The target is a cadherin domain of human protocadherin gamma-C4.

Target sequence: QIRYPVPEESQEGTFVGNVAQDFLLDTDSLSARRLQVAGEVNQRHFRVDLDSGALLIKNPIDREALCGLSASCIVPLEFVTEGPLEMYRAEVEIVDVNDHAPRF

Starting minibinder sequence: SARDERRFRRLKRRLLRFLEREGISNVDFAVLFFLIMFRFFRDGRGEEFIENFNRSVKRFPREYQDLFRRVYNFTLRILEREFN

A model of the two together, with the target as the first chain:
Amino acid sequence: QIRYPVPEESQEGTFVGNVAQDFLLDTDSLSARRLQVAGEVNQRHFRVDLDSGALLIKNPIDREALCGLSASCIVPLEFVTEGPLEMYRAEVEIVDVNDHAPRF
Amino acid sequence: SARDERRFRRLKRRLLRFLEREGISNVDFAVLFFLIMFRFFRDGRGEEFIENFNRSVKRFPREYQDLFRRVYNFTLRILEREFN
Repeated sequence: QIRYPVPEESQEGTFVGNVAQDFLLDTDSLSARRLQVAGEVNQRHFRVDLDSGALLIKNPIDREALCGLSASCIVPLEFVTEGPLEMYRAEVEIVDVNDHAPRF
Repeated sequence: SARDERRFRRLKRRLLRFLEREGISNVDFAVLFFLIMFRFFRDGRGEEFIENFNRSVKRFPREYQDLFRRVYNFTLRILEREFN
């Protein structure tokens, strides 16, 4: 199971991992095969660059909004290609950004 | 197109009710699969999809094969009526 750690609140364009490379997909065929991630929420936060196979941040992720107060925030991602129809899985771990201020 | 978008949304609602009745929890994946089938049927390539699915489903992770078969059978009935 492939898992990519990503800091919460990562800016648009942040590299997450190369899913085409990790799934052993031919990068020249990604656009023709319409490689895509499932789910509207996941599509809001992630996109796949079809020229390179890179999984990128599309919108910053608020760890609390997505996973609440859970100790871990693991987002399952499913990817599908056409021609032929294939399915791939990965996970993204949303890592808490430690932002300290003095407490009284 | 706007017509295709309205048609998709109407059929997606039927899919969502089916998923609820069947206790299928992986809704995001089922919707994506439905969209893929919808595009093939809209484009007159339904028979191509049927043949490819029968060859491909055994390559999917085992835990997804039952999900695919059930969503496929439902979606096929809906799309054949809609586009044939």

All structures and binding effects described here are model predictions, and experiments might show otherwise.

The first round makes the replacement N52D in helix 3 of the binder, and the predicted effect on binding is a large gain. N52 has no steady contact with the target, whereas D52 rests against target loop residues P84 and L85 and hydrogen bonds to the L85 backbone. A carboxylate is a good acceptor for a backbone amide, which plausibly helps to anchor the helix on this loop. Elsewhere, binder R39 gains a hydrogen bond to target Q36, while binder F33 and F60 lose some packing. N52D is carried forward in the parent sequence, the best design so far, from which each variant is made.

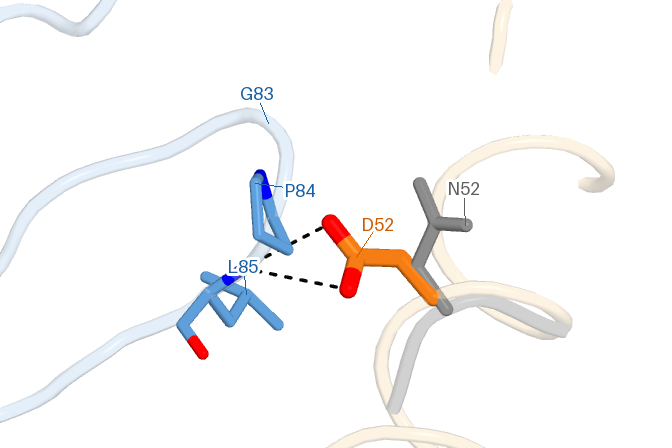
N52D beside target G83, P84 and L85, with the old side chain in gray, the new one in orange and target residues in blue. In every panel, a dashed line is a polar contact in that particular model; some don't hold up in repeat predictions, and the text doesn't count them.

With D52W in place, predicted binding is far weaker than for the parent sequence. The variant cannot be placed reliably on the target, so its contacts are unknown. Tryptophan is much larger than aspartate and cannot accept the same hydrogen bond from the target L85 backbone, and either difference could matter.

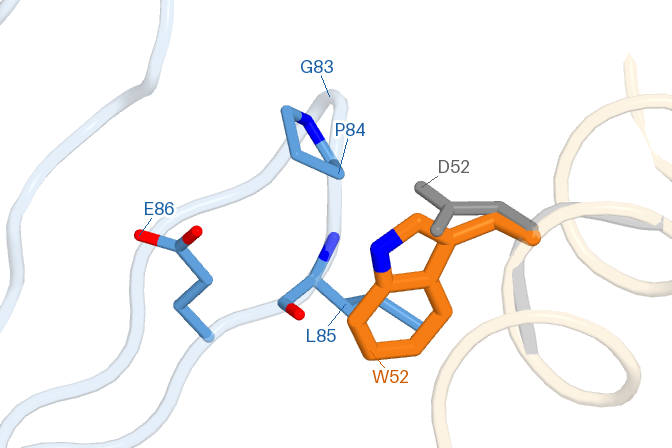
D52W laid onto the parent's pose, with target G83, P84, L85 and E86.

The affinity of the D28R+R39D variant is estimated to be far lower than that of the parent sequence. In the parent's helix 2, D28 lies against target G39, while R39 pairs with target E82 and hydrogen bonds to target Q36, close to the like-charged target R34. Reversing both charges leaves no dependable model of the complex. D39 might repel target E82, but the two replacements cannot be judged separately.

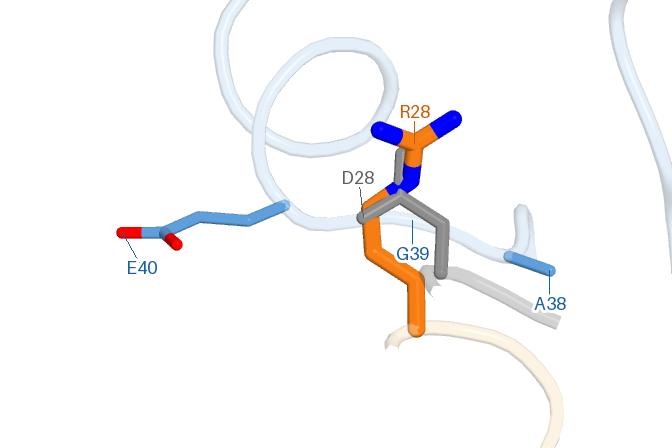
D28R with target A38, G39 and E40.

With S56L in helix 3, the binder is predicted to fall far short of the parent sequence. S56 touches target L85 and hydrogen bonds to its backbone, and the leucine variant has no trustworthy binding mode. A small hydroxyl-bearing residue probably suits this close approach to the loop better than a larger, nonpolar one.

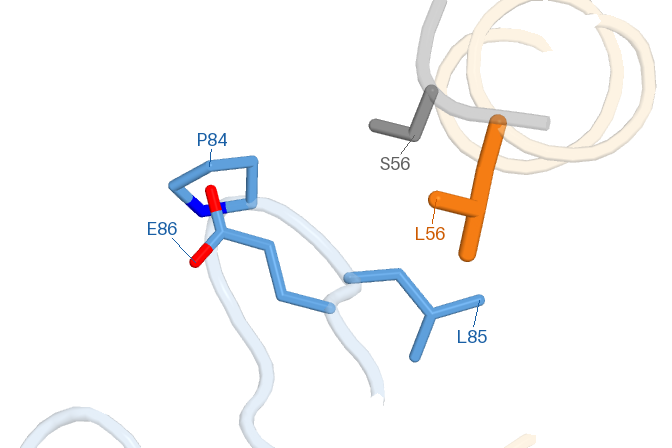
S56L with target P84, L85 and E86.

The next replacement, D28W, is computed to give a much worse binder. Tryptophan spreads beyond the aspartate's contact at target G39 to reach target A38, E40 and Q43. Although some packing is also gained nearby, binder K12 loses its salt bridge to target E40, binder N26 its hydrogen bond to target E78, and binder F29 its contact with target V80. The bulky ring seems to disturb more than it contributes.

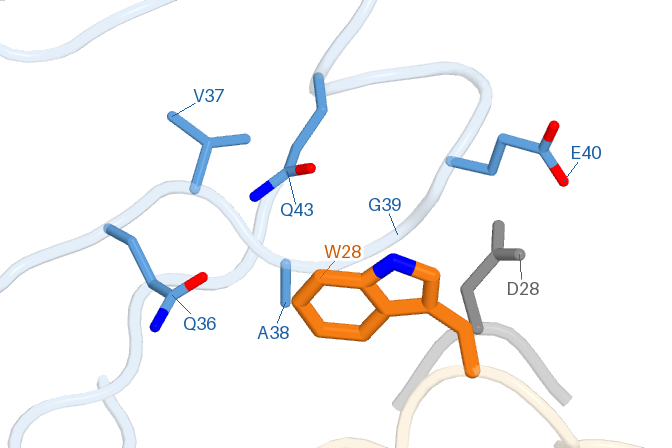
D28W with target Q36 through E40 and Q43.

For R39L+F53L, the binding prediction is a large loss. The pair removes the polar links from binder R39 to target Q36 and E82, along with the helix 3 ring of F53 that meets target L85. The resulting complex is too uncertain to interpret, and the loss cannot be assigned to either replacement.

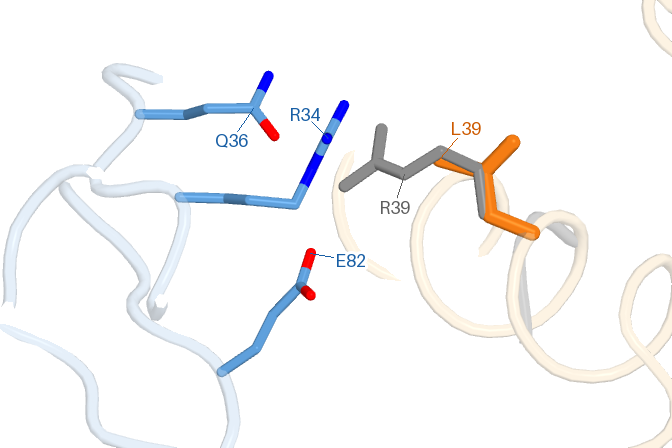
R39L laid onto the parent's pose, with target R34, Q36 and E82.

With I36K+S56W in place, modelled binding is much weaker than for the parent sequence. Binder I36, in helix 2, normally sits against target V80 and E82, and binder S56 bonds to the target L85 backbone. No convincing arrangement emerges for the variant. A charge beside the target's valine and an indole in a serine-sized space are both plausible causes.

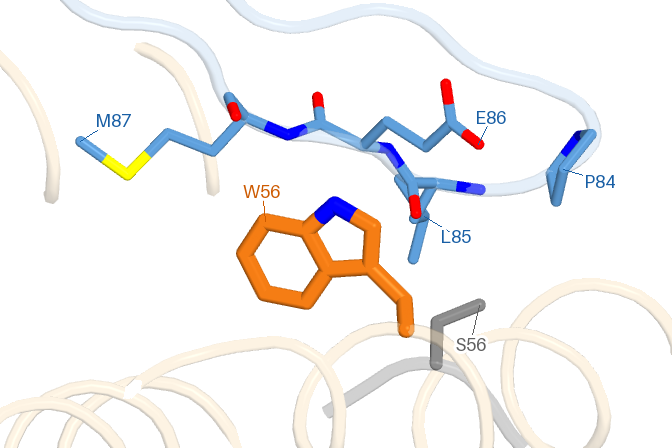
S56W laid onto the parent's pose, with target P84 through M87.

The L32A variant's affinity is estimated to lie far below that of the parent sequence. From helix 2, L32 spans target Q36, A38 and V80, whereas alanine reaches only A38. The hydrogen bond between binder R39 and target Q36 also disappears. This patch appears to need a side chain long enough to cover it.

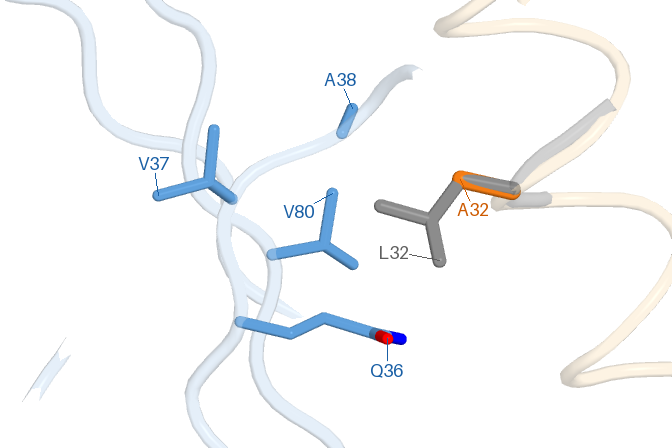
L32A with target Q36, V37, A38 and V80.

With F29L+F33L in helix 2, the binder is predicted to outbind the parent sequence. F29 contacts target E78, V80 and M87, of which L29 keeps only E78, and position 33 has no steady contact before or after. Binder F60 gains packing against target M87, and target R89 trades its contacts with binder P61 and E63 for a hydrogen bond to binder Y64. The smaller side chains may let neighbouring residues settle more favorably, though neither replacement can be credited alone. Both join N52D in the parent sequence.

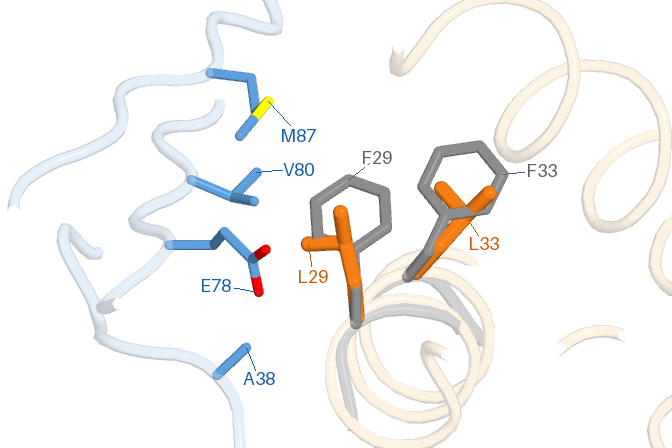
F29L+F33L with target A38, E78, V80 and M87.

The L32I+F40Y round probably yields a worse binder, according to the prediction. I32 retains the leucine's partners, target Q36, A38 and V80. Further along helix 2, Y40 only grazes target E82 and G83, where F40 packs against E82. Binder I36 also loses target V80, amid other small shifts. Altered packing along the helix may be responsible, but this round alone does not separate the replacements.

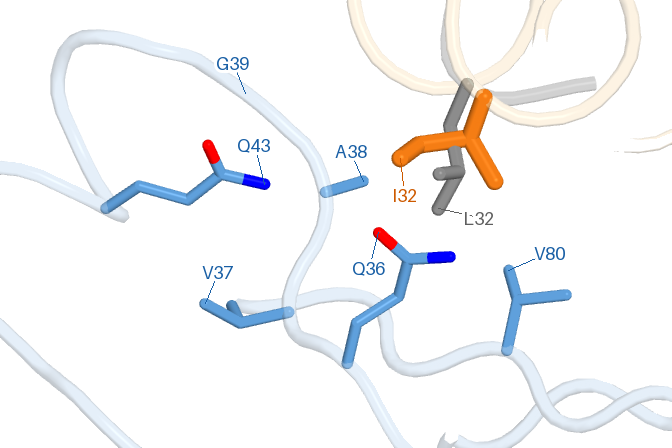
L32I with target Q36 through G39, Q43 and V80.

The computed verdict on L32Q+D52E is a large loss of binding. Q32 keeps the leucine's contacts and adds hydrogen bonds to target Q36 and Q43, while E52 preserves the aspartate's interactions with target P84 and L85. Binder D28, F53 and F60, however, lose contact with target A38, L85 and M87, respectively. Burying a polar amide may be costly, or the longer acid may displace helix 3. In either case, extra hydrogen bonds do not ensure a better design.

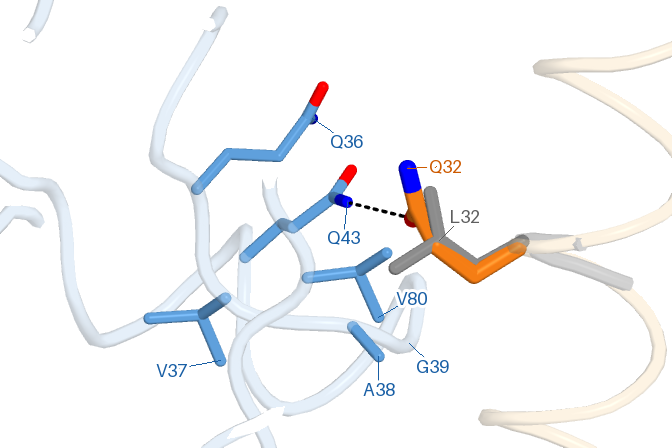
L32Q with target Q36 through G39, Q43 and V80.

With F40Y alone, predicted binding is about the same as for the parent sequence, which is retained. Tyrosine again exchanges packing against target E82 for a glancing contact with E82 and G83. Because this is tolerated, the earlier decline with L32I+F40Y points to L32I, alone or in combination, and suggests that shape matters at binder position 32 as well as hydrophobicity.

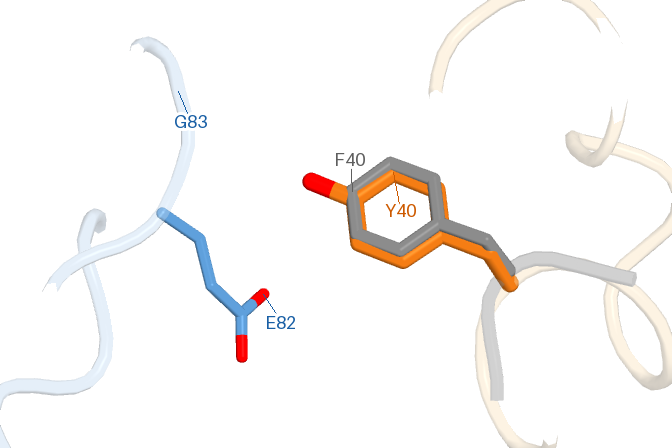
F40Y with target E82 and G83.

The affinity of the R39H variant is estimated to be close to that of the parent sequence. Arginine forms a salt bridge with target E82 but sits near the positive target R34. Histidine gives up the bridge and hydrogen bonds to R34 instead. The lost attraction may be balanced by the new bond and the relief of repulsion, and the parent keeps R39.

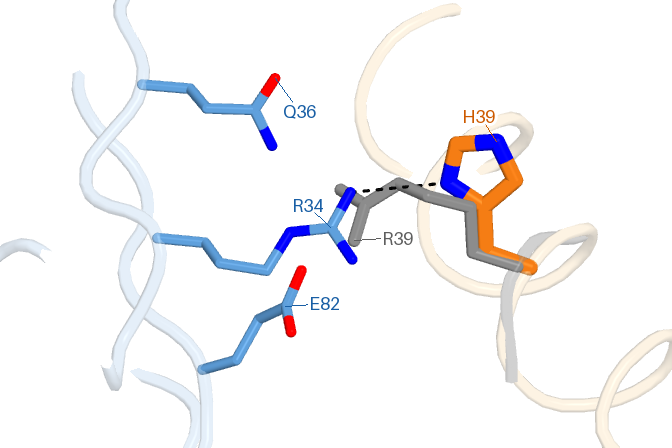
R39H with target R34, Q36 and E82.

With F53I in place, the modelled binder underperforms the parent sequence. Isoleucine still contacts target L85, and binder I36 and F68 now reach it too. However, binder D52 stops packing against that leucine, and binder S56 loses its hydrogen bond to the backbone there. Binder L29 also parts from target E78. A beta-branched side chain may shift helix 3 enough to loosen its hold on the loop.

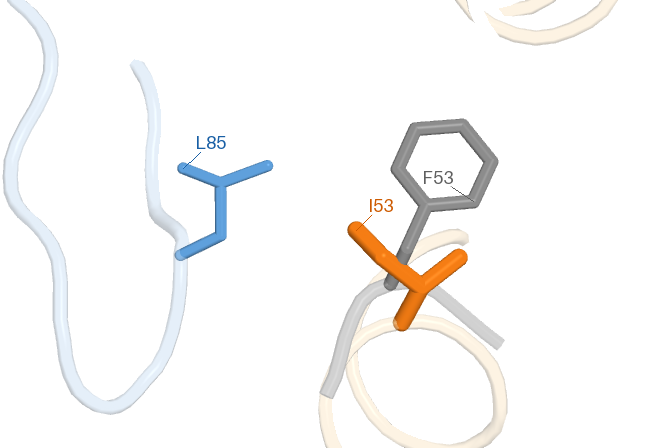
F53I with target L85.

F60M, in a binder loop, is predicted to be a neutral change and is not carried forward. Phenylalanine covers target L85, E86 and M87, whereas methionine touches only L85. Target R89 meanwhile swaps its hydrogen bond with binder Y64 for a salt bridge with binder E63. The ring's wider reach seems dispensable when a flexible hydrophobic residue takes its place.

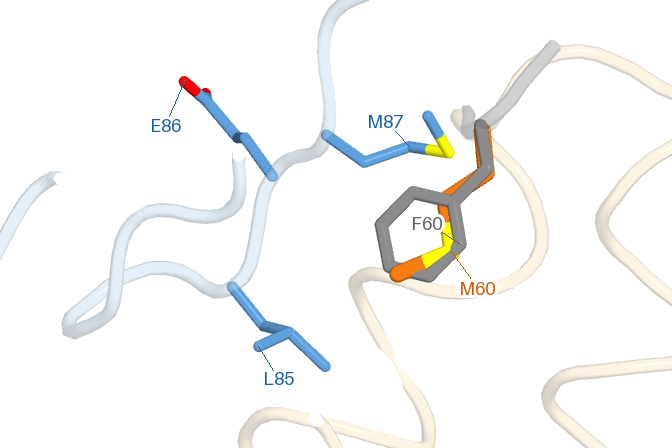
F60M with target L85, E86 and M87.

For E80M, in the binder's helix 4, the binding prediction is no change. Neither glutamate nor methionine makes steady contact with the target, which probably explains why removing the charge matters so little. The parent sequence stays as it is.

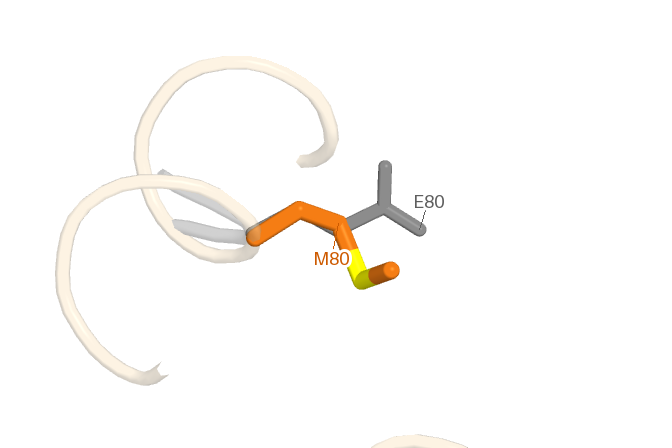
E80M, with no target residue close enough to be drawn.

With P61K in place, computed binding is about level with that of the parent sequence. The loop proline rests on target M87, while lysine finds no lasting partner, and binder Y64 stops packing against target R89. These contacts appear to contribute little, and the replacement is not adopted.

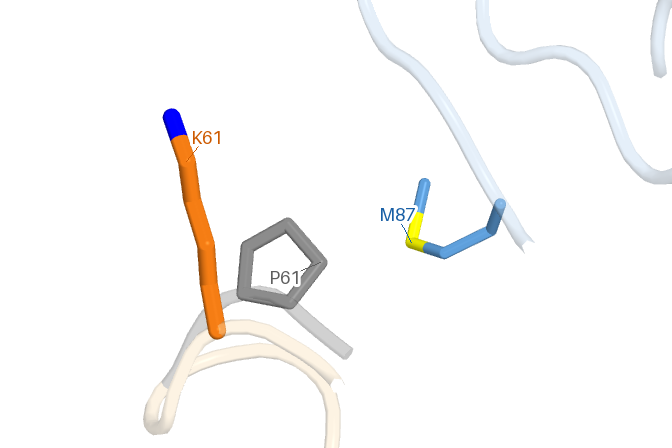
P61K with target M87.

The L29N variant's estimated affinity is far lower than that of the parent sequence. Leucine packs against target E78, but asparagine only brushes target A38, E78 and M87. Binder N26 loses its hydrogen bond to target E78, and binder D28 and I36 lose target A38 and V80, respectively. Nonpolar bulk at position 29 probably helps to seat helix 2 as a whole.

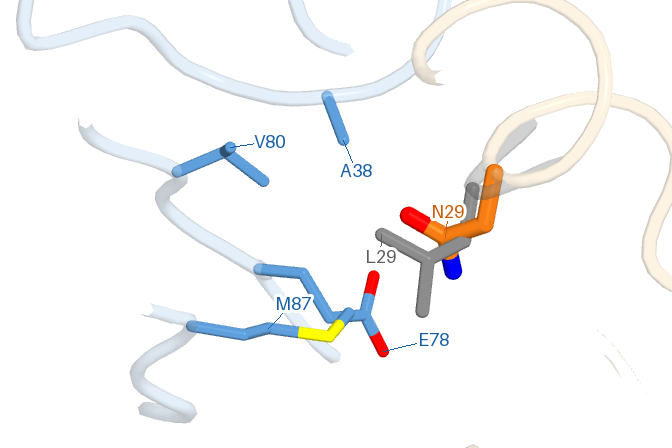
L29N with target A38, E78, V80 and M87.

With F53A in place, the binder is expected to match the parent sequence, which again stays unchanged. Alanine scarcely reaches the phenylalanine's partner, target L85, but binder F68 picks up that contact and binder L33 meets target M87. Unlike F53I, this replacement preserves the interactions of binder D52 and S56. The decline with isoleucine therefore more likely reflects its shape than the missing ring.

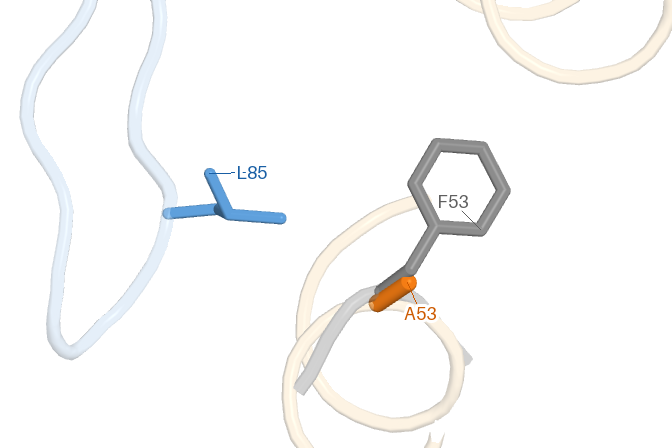
F53A with target L85.

The best design overall is N52D+F29L+F33L, which has a confidently modelled interface and is predicted to bind far better than the starting design.

Final sequence: SARDERRFRRLKRRLLRFLEREGISNVDLAVLLFLIMFRFFRDGRGEEFIEDFNRSVKRFPREYQDLFRRVYNFTLRILEREFN

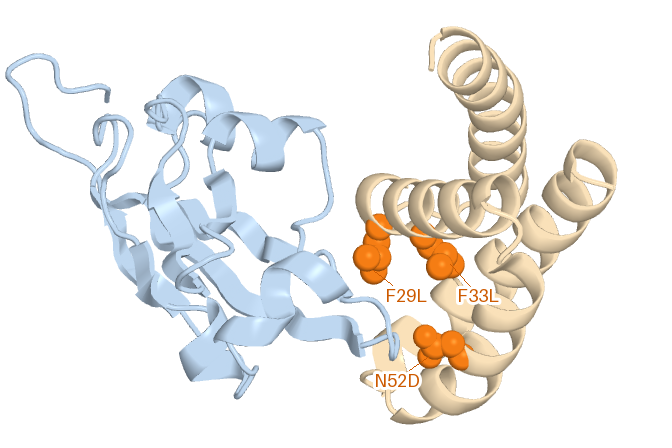
The whole final complex, with the target in pale blue, the binder in pale orange and the side chains that differ from the start as orange spheres.

The predictions favor a binder that holds the target's P84 and L85 loop through short polar side chains on helix 3, with aspartate at position 52 and serine at 56 both bonding to the L85 backbone. On helix 2 they favor nonpolar packing: leucine at 32 across target Q36, A38 and V80, and leucines at 29 and 33, whose benefit is seen as a pair. Binder I36 adds packing on target V80, and binder N26 and Y64 hydrogen bond to target E78, although their individual contributions are untested.

There is more latitude at binder positions 39, 40, 53, 60, 61 and 80, which accept histidine, tyrosine, alanine, methionine, lysine and methionine, respectively. The predictions disfavor bulky residues at 28, 52 and 56, truncation at 32, a small polar residue at 29 and isoleucine at 53. Added contacts seem to be of little use when they come at the expense of the loop's hydrogen bonds or the seating of helix 2.